# Mutating a nanobody against ribosomal protein eL30

The target is large ribosomal subunit protein eL30 from an unclassified Candidatus Bathyarchaeota archaeon: MDVDKAIATAVRTGKVMFGSNSALQSARTGRAKMIIVASNCPERIRKDIEYYCKLSKVPLLVYKGSSVDLAAVCGKPFLVAALTIRDPGDSDILKLAENNAEEIQGGAS

The starting binder is a 115-residue nanobody: EVQLVESGGGLVQTGDSLRLSCAASGSFGVFLQQAWFRQAPGKQRELVARVYLSGTLKYADFAKVRFTISRDTAKQTVYLQMSSLRPEDTAVYYCAVKQGTTNYWGQGTQVTVSS

The site takes in a target helix around Leu94 to Glu98, the loop after it from Ala101 to Ser109, and a neighbouring patch including Lys33, Lys57 and Pro59. Both chains are numbered sequentially, without an antibody numbering scheme.

All structures and binding effects here are model predictions, and experiments might show something different. Each trial mutates the template, meaning the best binder so far. The first template is the starting nanobody, which has no reliable modelled position on the target.

## Serine in place of Phe28, isoleucine in place of Leu53, glycine in place of Ser54

Do these mutations reduce the binder's predicted affinity? No, they raise it greatly, and this variant becomes the template.

A defined complex appears. In CDR2, Ile53 packs against the target's Ala97 and Glu98, and the Gly54 backbone hydrogen-bonds to Glu98. Ser28, in CDR1, makes no lasting contact. CDR2 seems to fit the helix closely, though no single mutation can be credited.

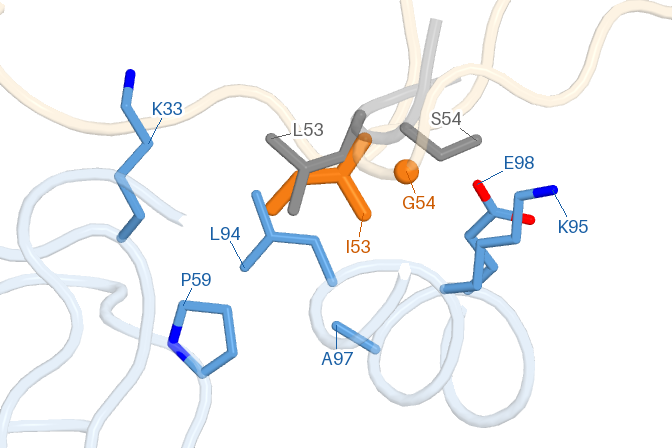
Isoleucine in place of Leu53 and glycine in place of Ser54 near the target's Ala97 and Glu98, with old side chains gray, new ones orange and target residues blue. Each close-up shows one of several predicted models, with close polar atoms joined by dashes; a bond that most other predictions lack is treated as absent in the text.

## Tyrosines in place of Val30 and Ile53, leucine in place of Lys98

How does this variant rank against the template in predicted binding? Far below it.

In the template, Val30 rests on the target's Lys33, and the binder's Lys98, in CDR3, touches Glu102 and Ile104 and hydrogen-bonds to the Glu102 backbone. The variant has no dependable placement. Leucine's side chain cannot donate a hydrogen bond, and either tyrosine may be too bulky.

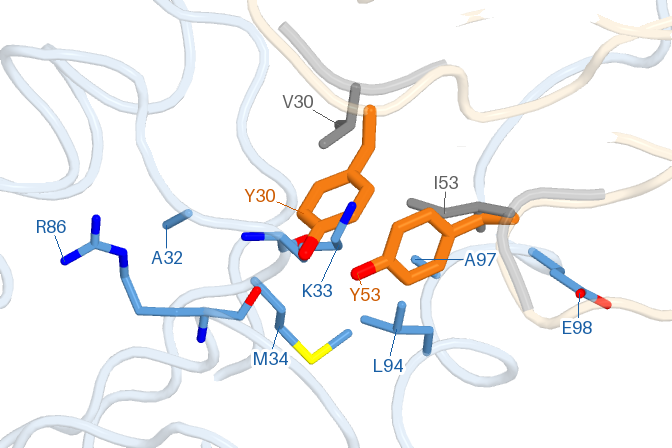
Tyrosines in place of Val30 and Ile53, laid onto the template's pose by the target's Lys33, Ala97 and Glu98.

## Serine in place of Arg50, tyrosine in place of Ile53, leucine in place of Gly55

Is this variant predicted to be a poorer binder than the template? Yes, much poorer.

Arg50 forms a salt bridge with the target's Glu103 and a hydrogen bond to the Ile104 backbone, while the Gly55 backbone bonds to Glu98. With all three CDR2 positions changed, docking becomes uncertain. Crowding against the helix is one possible cause.

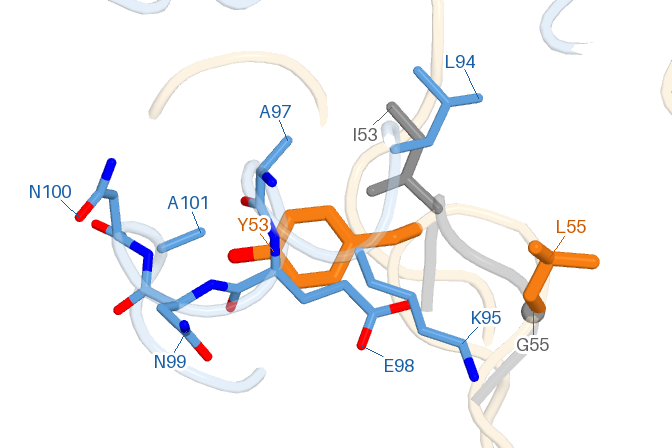
Tyrosine in place of Ile53 and leucine in place of Gly55, overlaid on the template's pose near the target's Leu94, Ala97 and Glu98.

## Methionine in place of Gly54, lysine in place of Gly55

Does this pair reduce predicted affinity? Yes, sharply.

Both glycines bond through their backbones to the target's Glu98, and without them no convincing complex forms. Lysine might seem a natural partner for glutamate, but this loop may need glycine's small size and freedom to bend.

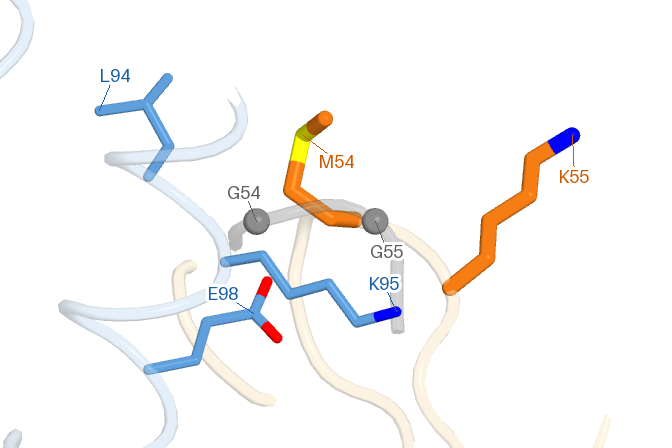
Methionine in place of Gly54 and lysine in place of Gly55, beside the target's Leu94, Lys95 and Glu98.

## Methionine in place of Tyr52

Where does this variant rank in predicted binding? Above the template, which it replaces.

Tyr52, in CDR2, lies against the target's Glu98 and Glu103 and hydrogen-bonds to the latter. Met52 keeps only the packing on Glu98. A flexible side chain may let the loop settle better, but the contacts alone do not explain the gain.

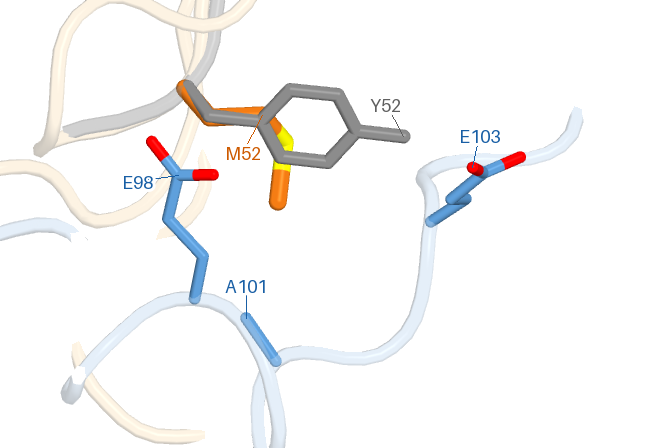
Methionine in place of Tyr52, with the target's Glu98, Ala101 and Glu103.

## Tyrosine in place of Leu32, asparagine in place of Ile53

Is this a poorer binder in the model? Yes, by a wide margin.

In the template, CDR1's Leu32 meets the target's Ala101, and Ile53 now covers Leu94 as well as Ala97 and Glu98. The variant cannot be placed with confidence. Both mutations bring polar groups to largely nonpolar contacts, and either could be responsible.

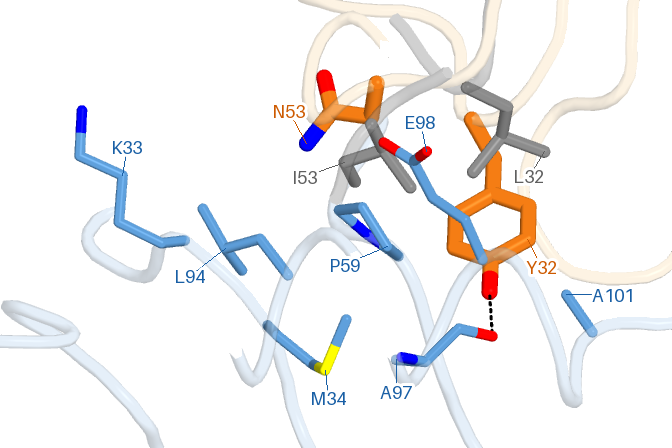
Tyrosine in place of Leu32 and asparagine in place of Ile53, near the target's Leu94, Ala97 and Ala101.

## Asparagine in place of Gly54

Does this mutation lower predicted affinity? Yes, greatly.

The glycine's backbone bonds to the target's Glu98, whereas the asparagine variant finds no settled position. Even asparagine, which often substitutes for glycine in turns, is not tolerated, suggesting little room for a side chain.

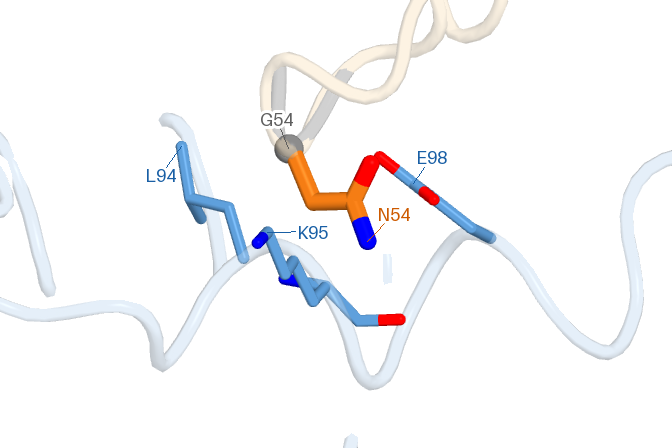
Asparagine in place of Gly54, laid onto the template's pose by the target's Lys95 and Glu98.

## Leucine in place of Ile53

How does this variant compare with the template in predicted binding? It falls far below.

Restoring the original leucine is enough to lose the defined complex. The two residues are equally large and similarly hydrophobic, so shape probably matters. Isoleucine branches nearer the backbone, which may suit the target's Leu94 and Ala97 or steady the loop.

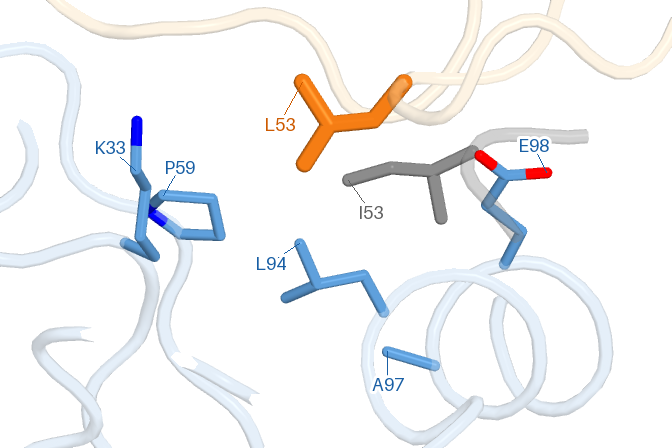
Leucine in place of Ile53, facing the target's Leu94, Ala97 and Glu98.

## Lysine in place of Val30, threonine in place of Ile53, arginine in place of Gly100

Is this variant expected to bind more poorly? Yes, far more poorly.

Val30 packs against the target's Lys33 and Pro59, and CDR3's Gly100 grazes Lys57. The variant has no reliable pose. Each new positive charge may be repelled by a target lysine, and threonine offers the helix less nonpolar surface than isoleucine.

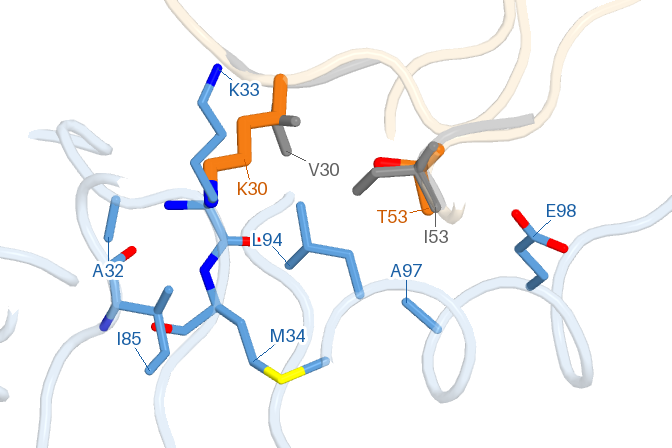
Threonine in place of Ile53 and lysine in place of Val30, overlaid on the template's pose near the target's Lys33, Leu94 and Ala97.

## Asparagine in place of Ile53, glutamate in place of Gly54

Do these mutations weaken predicted binding? Yes, severely.

The binder shifts. Asn53 leaves the helix for the target's Leu61 and Val62, bonding to the Val62 backbone, while Glu54 gives up Glu98 to touch Leu60 and hydrogen-bond to Asn100. The binder's Val30, Leu32 and Met52 also lose contacts, and the first two find new ones. The new arrangement apparently does not repay the losses.

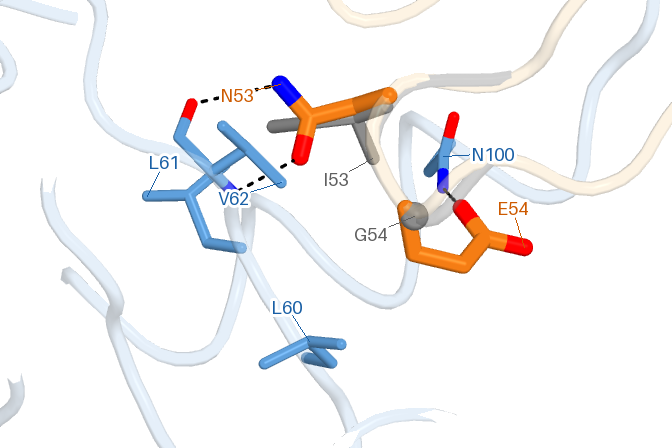
Asparagine in place of Ile53 and glutamate in place of Gly54, with the old binder laid onto the new pose by the target's Leu60, Leu61, Val62 and Asn100.

## Valine in place of Gly29

Where does this variant stand in predicted binding? Below the template.

Gly29, in CDR1, only brushes the target's Gly30. Valine makes no stable contact, and the neighbouring Val30 loses its packing on the target's Pro59. A stiffer residue may reshape the loop.

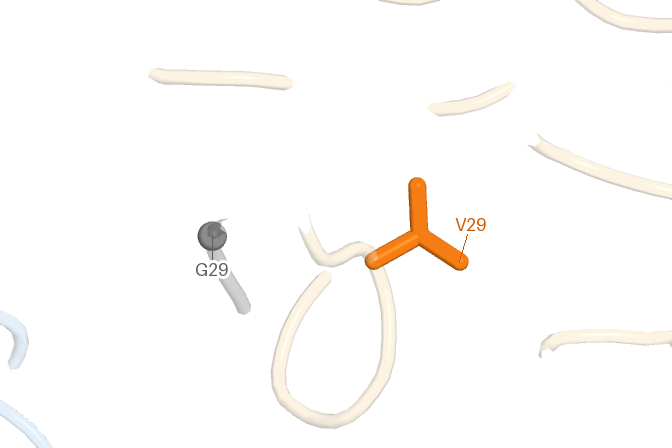
Valine in place of Gly29, with the old binder laid onto the new pose and no target residue near enough to draw.

## Alanine in place of Thr56

Does the model make this a poorer binder? Yes, much poorer.

Thr56, in CDR2, hydrogen-bonds to the target's Glu98 through both backbone and side chain. Alanine lacks the hydroxyl, and the complex becomes uncertain, so that side-chain bond is probably important.

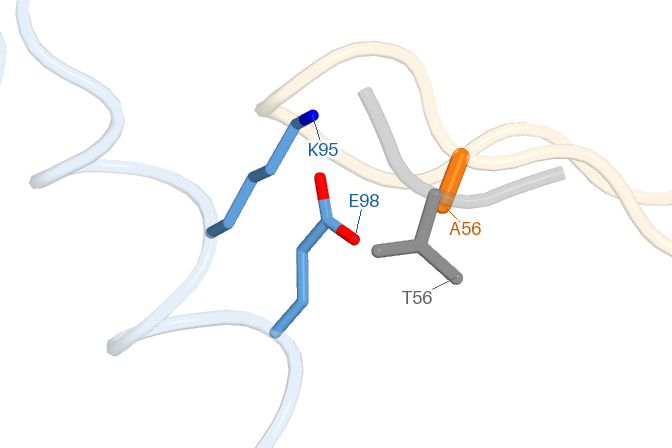
Alanine in place of Thr56, beside the target's Lys95 and Glu98.

## Histidine in place of Arg50, glutamate in place of Lys58

Does this pair reduce predicted affinity? No, it raises it, and both mutations join the template.

Both old CDR2 residues form salt bridges with the target's Glu103. His50 merely packs there, losing arginine's bond to the Ile104 backbone, and Glu58 brings a like charge close. Meanwhile the binder's Lys98 trades packing on Glu102 for a hydrogen bond to its backbone, and Gln33 loses such a bond. These contacts do not account for the gain, but the salt bridges appear dispensable.

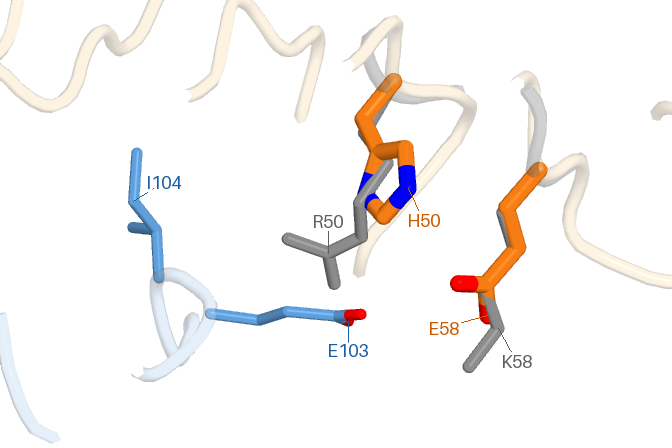
Histidine in place of Arg50 and glutamate in place of Lys58, near the target's Glu103 and Ile104.

## Proline in place of Val30

How does this variant rank in predicted binding? About level with the template, which keeps its valine.

Proline preserves the packing on the target's Lys33 and exchanges Pro59 for Val58. Either compact, nonpolar residue seems to serve.

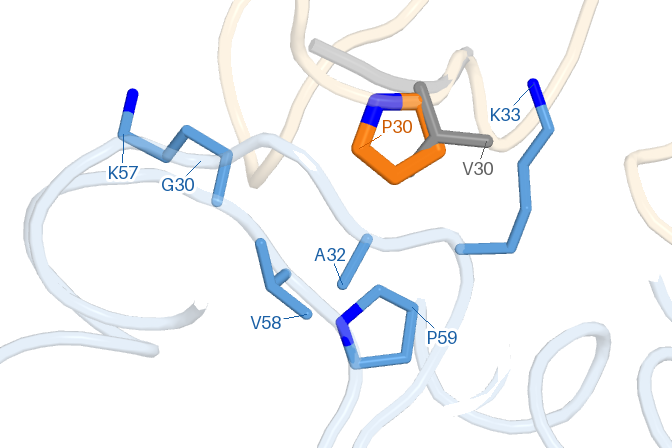
Proline in place of Val30, with the target's Lys33, Val58 and Pro59.

## Lysine in place of His50, histidine in place of Thr56, valine in place of Ala96

Is this variant a poorer predicted binder? Yes, far poorer.

In the template, His50 meets the target's Glu103, Thr56 bonds to Glu98, and CDR3's Ala96 lies against Ile104. No trustworthy placement survives. Losing the threonine could suffice, as it does with alanine, so the other mutations cannot be judged.

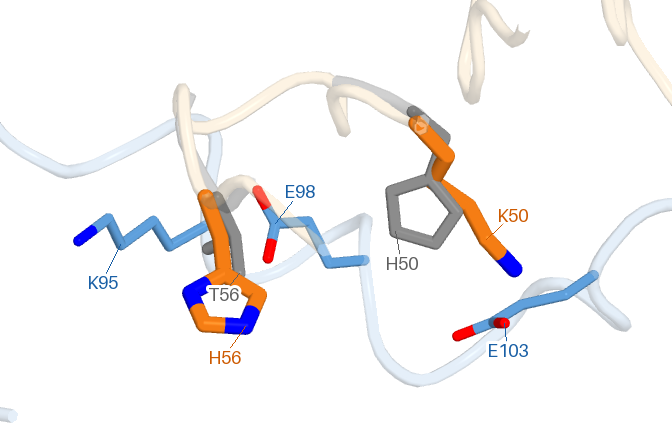
Histidine in place of Thr56 and lysine in place of His50, laid onto the template's pose by the target's Glu98 and Glu103.

## Tyrosine in place of Met52, leucine in place of Ile53

Do these mutations cut predicted affinity? Yes, heavily.

Met52 and Ile53 both pack against the target's helix, and restoring the starting residues leaves the binder without a clear pose. This agrees with the single-mutation trials, which favor methionine and isoleucine.

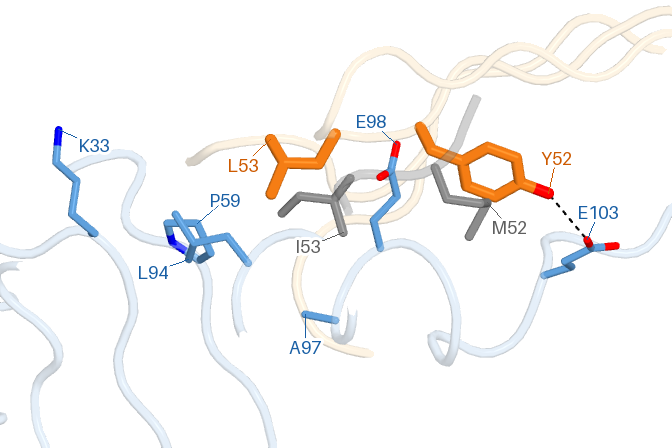
Leucine in place of Ile53 and tyrosine in place of Met52, near the target's Leu94, Ala97, Glu98 and Glu103.

## Threonine in place of Ser28, proline in place of Gln99, glutamine in place of Thr102

Where does this variant fall in predicted binding? Far below the template.

Ser28 lightly touches the target's Thr29 and Gly30. In CDR3, Gln99 packs on Lys57 and Thr102 skims it. The variant docks unreliably, perhaps because proline distorts CDR3, though the mutations are not tested separately.

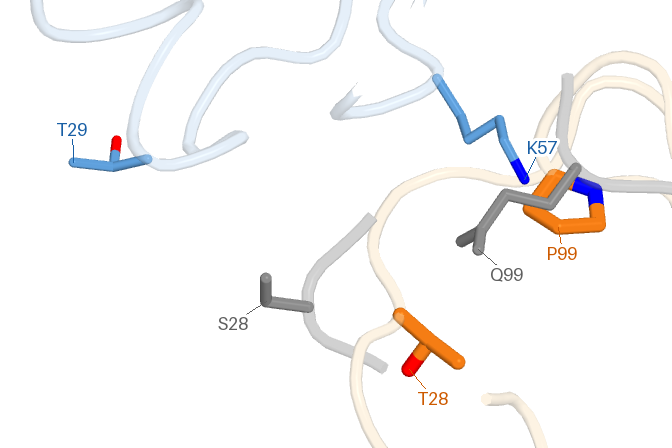
Proline in place of Gln99 and threonine in place of Ser28, overlaid on the template's pose by the target's Thr29 and Lys57.

## The best design and what the target wants

The best design carries Ser28, His50, Met52, Ile53, Gly54 and Glu58. It is predicted to bind far better than the start, with a moderately confident interface: EVQLVESGGGLVQTGDSLRLSCAASGSSGVFLQQAWFRQAPGKQRELVAHVMIGGTLEYADFAKVRFTISRDTAKQTVYLQMSSLRPEDTAVYYCAVKQGTTNYWGQGTQVTVSS

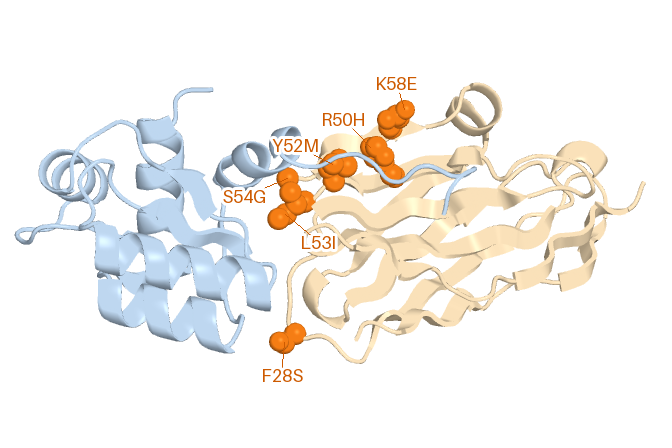
The whole final complex, with the target pale blue, the binder pale orange and side chains that differ from the start as orange spheres.

The predictions favor a CDR2 fitted closely to the target's helix: methionine at binder position 52, isoleucine at 53 against Leu94 and Ala97, and Gly54, Gly55 and Thr56 hydrogen-bonding to Glu98. Gly55 is only ever changed alongside other residues, so its case is less certain.

On the target's following loop, Ile104 is surrounded by the binder's Gln33, Phe37, Ala96, Lys98, Asn103 and Trp105, and framework Arg45 bonds to the Gly106 backbone. Most of these are untested. Near the target's Glu103, His50 with Glu58 is preferred to the positively charged pair. In CDR1, the predictions favor glycine at 29 and a compact nonpolar residue at 30.

They disfavor adding a side chain at 54, replacing Ile53 even with leucine, removing the Thr56 hydroxyl, and putting valine at 29.